Mutating a minibinder against a Thalassolituus STAS domain

A tyrosine stands out on the helical face of this target, a STAS domain-containing protein from Thalassolituus, with leucines beside it and glutamates nearby. An 86-residue minibinder meets that face mainly through its second and third helices. Every structure here is computed, and each mutation's effect is inferred from the predicted interface, not measured.

Target: MATTTSIECGERLSIDTVEKLYAAMERALLEGSDVELRAADIQYCDTAGLQLVLSLRQTLATTDNDIHWHDANDVLLSTAKHLGLVAALNLSSVQ

Starting binder: SISEEVKKKLEEIKKILEEKIKKLEKNKGDEKGRKLYEFVKLLKEFLKILMKRFEEDKPSLFLFNLVKTQYDAVENDSFLFKFIKN

Here is the predicted structure of the unmutated complex.
């Protein structure tokens, strides 16, 4: 039975929330499971937020785990496209 | 060690960002220059957060990967230009 740890991205996936999200991601990494990122409420994201998620994905890969997006929205998708990070953030199959 | 590698990369990121900011301060008269300047300033603020985590916490693989990701983004100018492209 696969387990998944859920993290709520909130309204801002960005520099002003990156310390809070970092702490949540550290705790999630202790679970040894895939991580679900809940993205429905994102109203703003920037490169700091997306680099944090990219690091999470890279770290999960070392234990054969990955990230999965739940309710990724247009704000997230357009920012990732603009930065060239769609594939890197595992957003290619979200739609 | 992981701590030495993280410290070295943080110092390199700092140098690179300071150099980019200096160049961009002279060229921020148009919209693209201003956007790139604000983007590099955002990366410098993120660097302060990473340095704070490095000083307060035992370096972890997660922190190492985050610093490495920031370093790759800073060193690759094409990544920065994608941020300001329409």
């Amino acid at each position: 039975m696969a387990t998944t740890t859920s993290i709520e991205c909130g309204e801002r996936l960005s520099i002003d929330t990156v310390e809070k999200l970092y702490a949540a991601m550290e705790r999630a990494l202790l679970e040894g499971s895939d991580v679900e990122l809940r993205a429905a409420d994102i109203q703003y994201c920037d490169t700091a937020g997306l680099q944090l998620v990219l690091s999470l994905r890279q770290t999960l890969a070392t234990t054969d785990n990955d990230i999965h997006w739940h309710d990724a929205n247009d704000v997230l998708l357009s920012t990732a496209k603009h930065l060239g990070l769609v594939a890197a953030l595992n957003l290619s199959s979200v739609q | 060690s992981i701590s030495e590698e993280v410290k070295k990369k943080l110092e390199e990121i700092k140098k690179i960002l300071e150099e980019k900011i200096k160049k961009l301060e002279k060229n921020k008269g148009d919209e693209k220059g201003r956007k790139l300047y604000e983007f590099v300033k955002l990366l410098k603020e993120f660097l302060k957060i990473l340095m704070k985590r490095f000083e307060e916490d035992k370096p972890s693989l997660f922190l190492f990967n985050l610093v490495k990701t920031q370093y790759d983004a800073v060193e690759n100018d094409s990544f920065l230009f994608k941020f300001i492209k329409n």

Changing Ser60 to Gly and Phe62 to Tyr in the binder is expected to lower affinity sharply. Phe62, on the third helix, nestles among the target's Tyr22, Met25, Leu29, Leu52 and Leu56, while Ser60, in the preceding loop, grazes Tyr22. The variant cannot be placed reliably, so a buried hydroxyl and a looser loop are only possible causes.

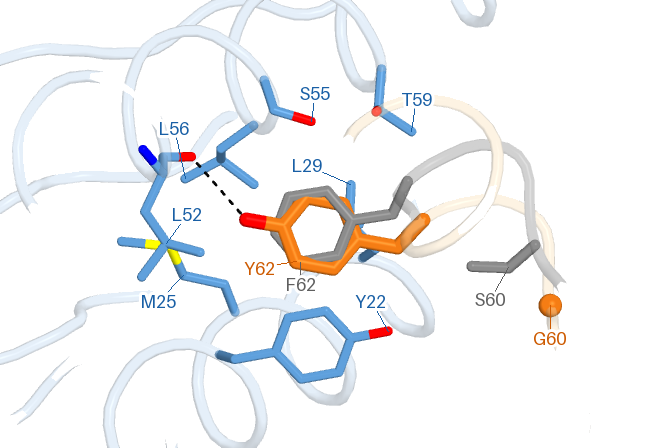
Phe62 to Tyr and Ser60 to Gly near target Tyr22, Met25 and Leu52, with old side chains gray, new ones orange and target residues blue. Each close-up shows one of several predicted models, with close polar atoms joined by dashes; the text follows the consensus of the predictions, so the two can differ.

The next variant takes Leu42 to Lys and Glu45 to Ala, and the predicted outcome is a decline in binding. Leu42, on the second helix, lies against the target's Ile15, Asp46 and Thr47. Lysine leaves the latter two for a salt bridge with target Glu19, Ala45 loses a light touch on Ile15, and neighboring packing loosens. The charge pair apparently cannot repay those losses.

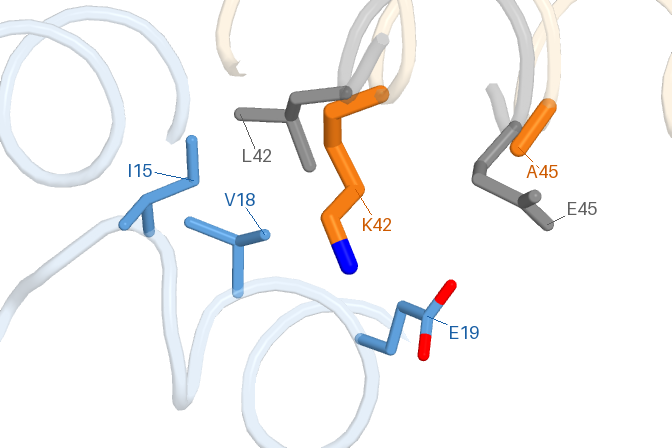
Leu42 to Lys and Glu45 to Ala by target Ile15, Val18 and Glu19, with the old binder laid onto the new pose.

The prediction for Phe46 to Gly with Phe79 to Leu is that binding is far down. Phe46 reaches from the second helix to the target's Ile15, Val18, Ala48 and Gln51, whereas Phe79, in the tail, only skims the surface. No dependable complex emerges. Glycine could both leave a hole and weaken the helix.

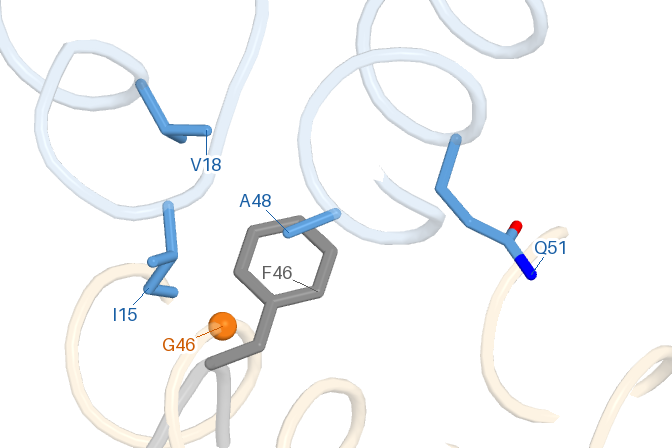
Phe46 to Gly among target Ile15, Val18, Ala48 and Gln51.

Mutating Phe46 to Leu and Lys82 to Phe is expected to weaken binding greatly. Leucine offers less surface than the ring, and the tail trades a charge near the target's His82 and Leu83 for an aromatic group. The docking is again uncertain, so contacts cannot assign the blame.

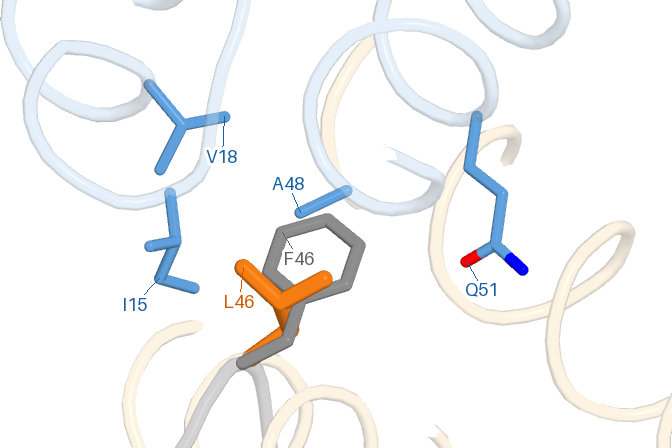
Phe46 to Leu, laid onto the earlier pose, beside target Ile15, Val18, Ala48 and Gln51.

With Phe39 to Leu and Lys58 to Arg, the computed outcome is an improvement, and this variant becomes the current lead. On the second helix, Leu39 only brushes target Thr47, where the ring had packed, and Leu42 also leaves Thr47. Loop position 58 has no lasting contact either way. The binder's Asn86 now meets target His82, but the contacts do not clearly explain the gain.

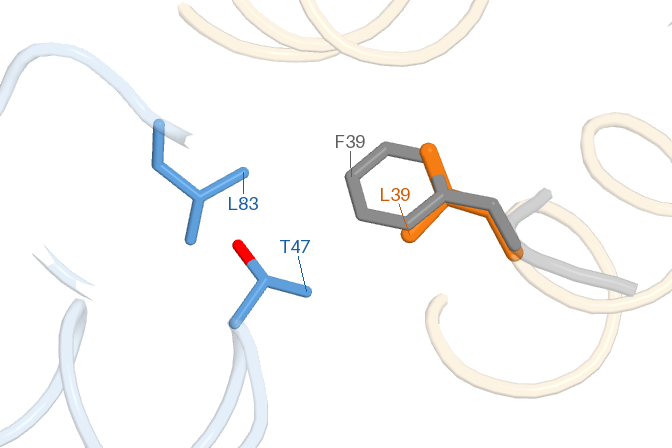
Phe39 to Leu near target Thr47 and Leu83.

For Leu42 to Val with Phe62 to Leu, predicted binding is steeply down. Val42 shifts from the target's Asp46 to Thr47, Ala48 and Gln51, and Leu62 stays in its pocket but loses target Thr59. Salt bridges from binder Lys52 and Arg53 to target Glu19 and Glu26 also disappear, suggesting that the smaller side chains change how the binder sits.

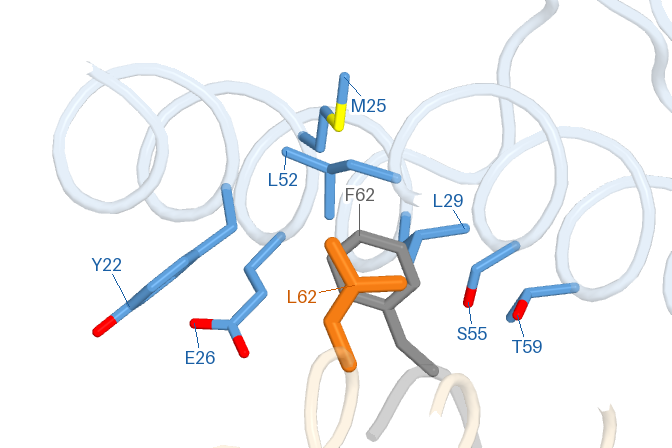
Phe62 to Leu among target Tyr22, Met25, Leu52 and Thr59.

Leu42 to Gln alone is expected to lower affinity. Leucine rested on target Asp46, whereas glutamine only hovers by Ile15, Tyr44 and Asp46. Binder Phe83 picks up Asp46, but Glu45 and Asn86 lose their packing. Despite the nearby acid, this spot seems to prefer a nonpolar partner.

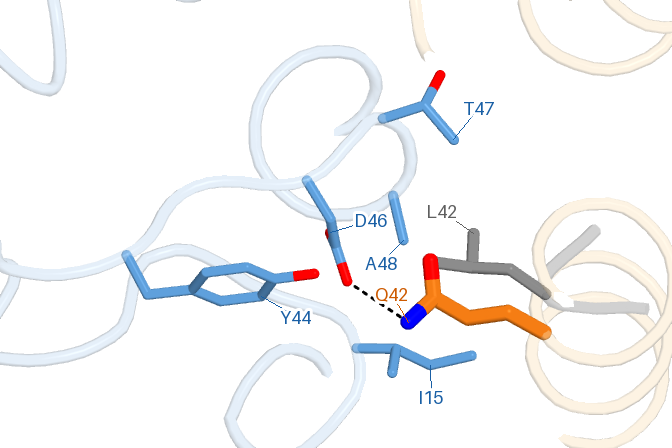
Leu42 to Gln beside target Ile15, Tyr44 and Asp46.

Leu42 to Gln is then paired with Leu63 to Arg, and the modelled outcome is a large decline. Leu63, on the third helix, lay at the edge of target Tyr22, and the variant finds no convincing placement. Since Gln42 alone costs less, arginine probably adds harm, perhaps by bringing charge beside the hydrophobic pocket.

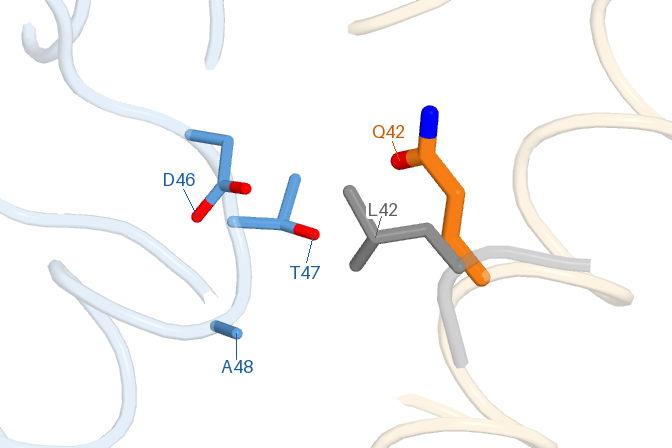
Leu42 to Gln near target Asp46, Thr47 and Ala48.

The call for Phe46 to His with Leu61 to Phe is that predicted binding is down. Histidine keeps the target's Ile15 and Ala48 and hydrogen bonds to Gln51, but gives up Val18. On the third helix, Phe61 keeps target Thr62 and loses Thr59. Either lost contact could matter, as could partly burying a polar ring.

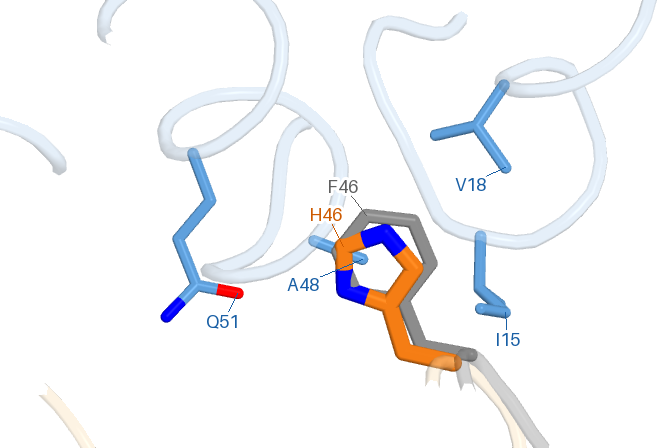
Phe46 to His among target Ile15, Val18, Ala48 and Gln51.

Leu43 to Gln is expected to raise affinity greatly, and it joins the current lead. From the second helix, leucine scarcely reached the target's Thr47 and Gln51; glutamine hydrogen bonds to both. An amide can both donate and accept, which suits this polar patch. The mutation comes alone, so the gain is its own, most likely through those bonds.

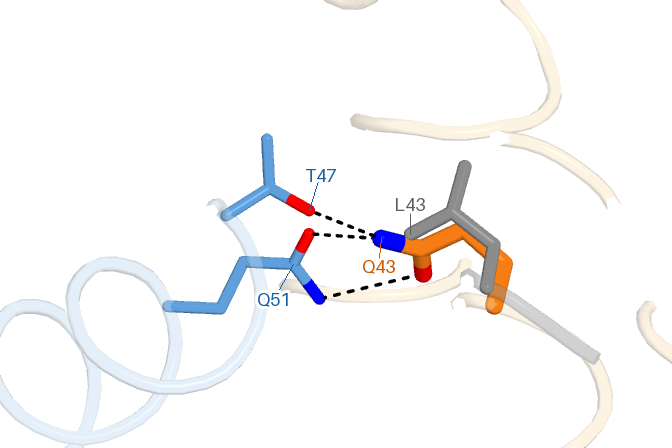
Leu43 to Gln facing target Thr47 and Gln51.

Next come Arg53 to Met and Gln70 to Tyr, and the predicted outcome is a steep decline. Met53, on the second helix, still lies on target Tyr22, and Tyr70 is as marginal at target Gln51 as glutamine was. Binder Glu45 and Phe46 come off target Ile15, and Thr69 off Gln51. Removing a positive charge near the target's glutamates may contribute too.

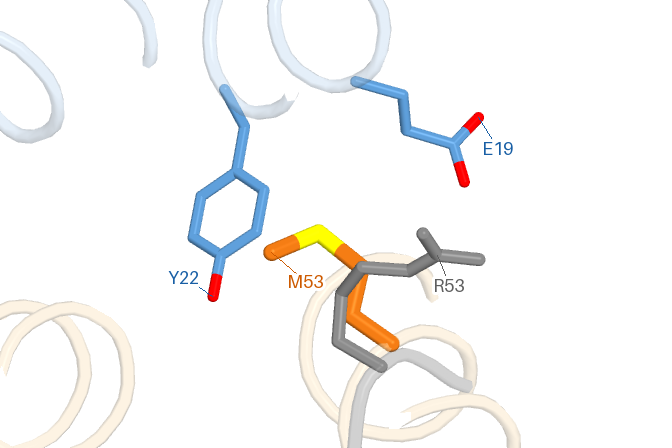
Arg53 to Met beside target Glu19 and Tyr22.

For Leu42 to Ala with Lys85 to Asp, computed binding is far down. In the current lead Leu42 covers the target's Ile15, Asp46 and Ala48; alanine just reaches Ile15, which binder Ile49 also releases. Tail position 85 remains on the fringe of target His82. Lost packing is the likelier cause, though the charge reversal is not tested separately.

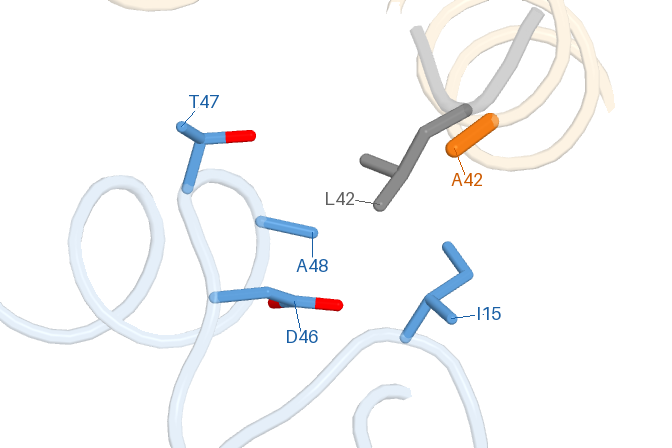
Leu42 to Ala near target Ile15, Asp46 and Ala48.

Phe62 to Tyr with Leu63 to Phe is expected to leave affinity about intact, and neither is kept. Tyrosine fits the pocket and hydrogen bonds to the backbone of target Leu52, while Phe63 lies more fully on target Tyr22 than leucine did. These gains may be offset by the lost salt bridge from binder Lys52 to target Glu19, and by Phe46 leaving target Ile15.

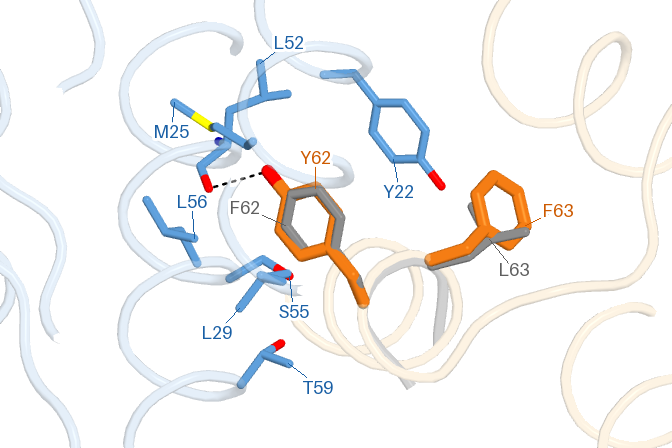
Phe62 to Tyr and Leu63 to Phe among target Tyr22, Leu52 and Ser55.

Another variant combines Leu42 to Phe with Phe62 to Tyr, and the predicted outcome is a large decline. Tyr62 makes the same backbone bond and Phe42 keeps leucine's partners, but binder Phe46, Asn65 and Thr69 lose packing on target Ile15, Gln58 and Leu54, respectively. The bulkier ring may wedge the surfaces apart, or Tyr62 may need Phe63 beside it.

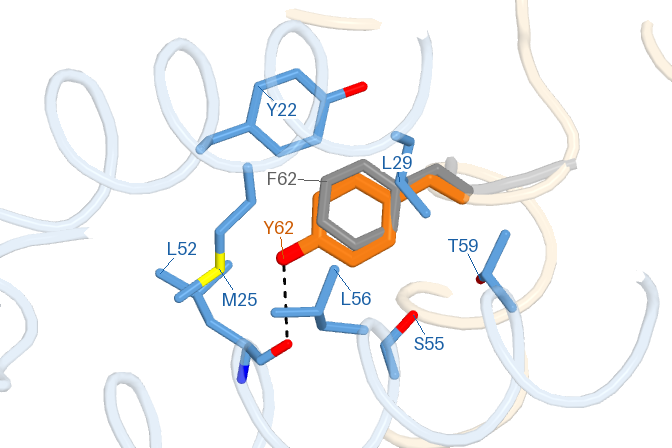
Phe62 to Tyr among target Tyr22, Met25, Leu52 and Leu56.

The call for Phe46 to Leu with Thr69 to Ile is that predicted binding is up, and both enter the current lead. Leu46 holds the target's Ile15 and Ala48 but releases Val18 and Gln51. Ile69, on the third helix, keeps target Gln51 and Leu54 and adds Ser55; nearby, binder Leu66 reaches Gln51 and Asn65 hydrogen bonds to target Gln58. Leu46 fared badly alongside Phe82 in the starting binder, so context matters, and the added nonpolar bulk at 69 may supply the gain.

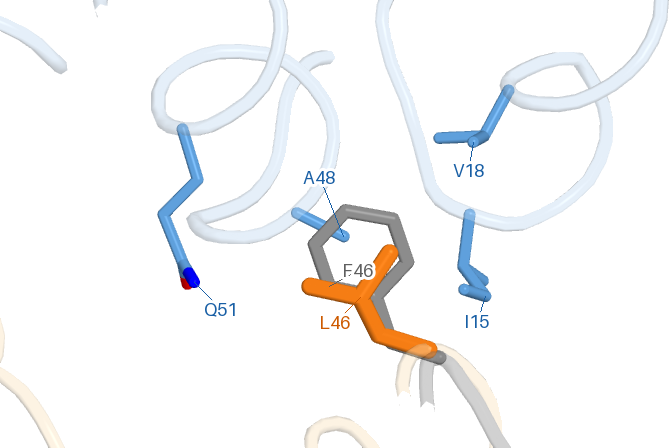
Phe46 to Leu among target Ile15, Val18, Ala48 and Gln51.

Glu45 to Ala with Lys82 to Arg is expected to leave affinity essentially unchanged, so the current lead stands. Alanine packs against target Ile15 as glutamate did. Arginine turns a glancing contact with target Leu83 into packing and a backbone hydrogen bond, which may be worth little in a tail.

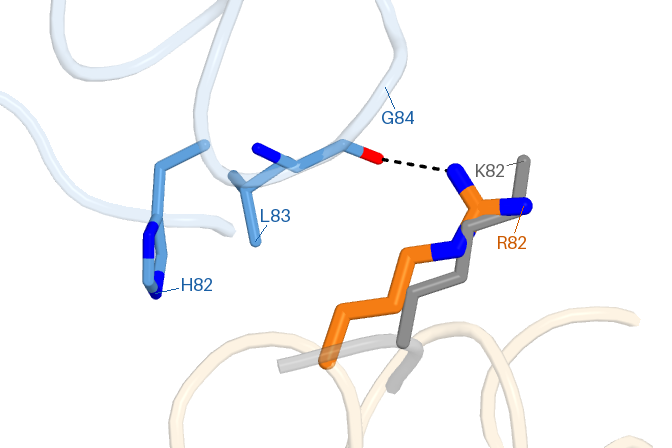
Lys82 to Arg near target His82, Leu83 and Gly84.

The best design carries Phe39 to Leu, Leu43 to Gln, Phe46 to Leu, Lys58 to Arg and Thr69 to Ile. Its interface is modelled with confidence, and it is predicted to bind far better than the start.

Final binder: SISEEVKKKLEEIKKILEEKIKKLEKNKGDEKGRKLYELVKLQKELLKILMKRFEEDRPSLFLFNLVKIQYDAVENDSFLFKFIKN

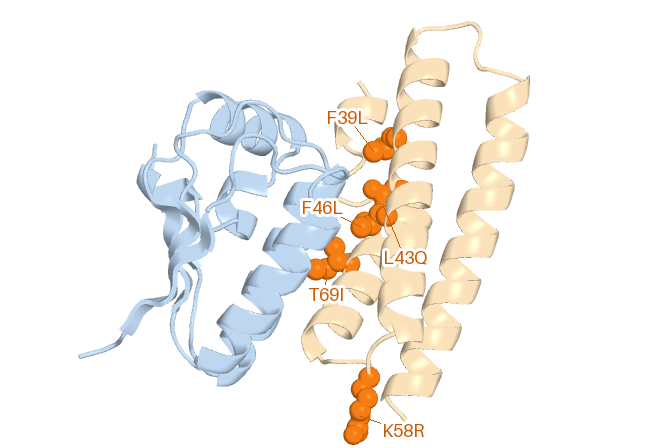
The final complex, with the target pale blue, the binder pale orange and side chains that differ from the start as orange spheres.

The predictions favor a binder that fills this target's hydrophobic patches and answers its polar ones. On the third helix, that means Phe62 in the pocket by target Tyr22 and Leu52, supported by Leu66 and Ile69, with Asn65 bonding to target Gln58 and Thr59. On the second, it means Leu42 against target Asp46 and Ala48, phenylalanine or (alongside Ile69) leucine at 46, and, most clearly, Gln43 bonding to target Thr47 and Gln51. Binder Lys52 and Arg53 supply positive charge for target Glu19 and Glu26.

They disfavor replacing Leu42, whether with smaller, polar or aromatic side chains, as well as glycine or histidine at 46, methionine at 53, leucine at 62 and arginine at 63. Tyr62 breaks even only alongside Phe63. Apart from Gln42, these warnings rest on paired mutations, so each is provisional.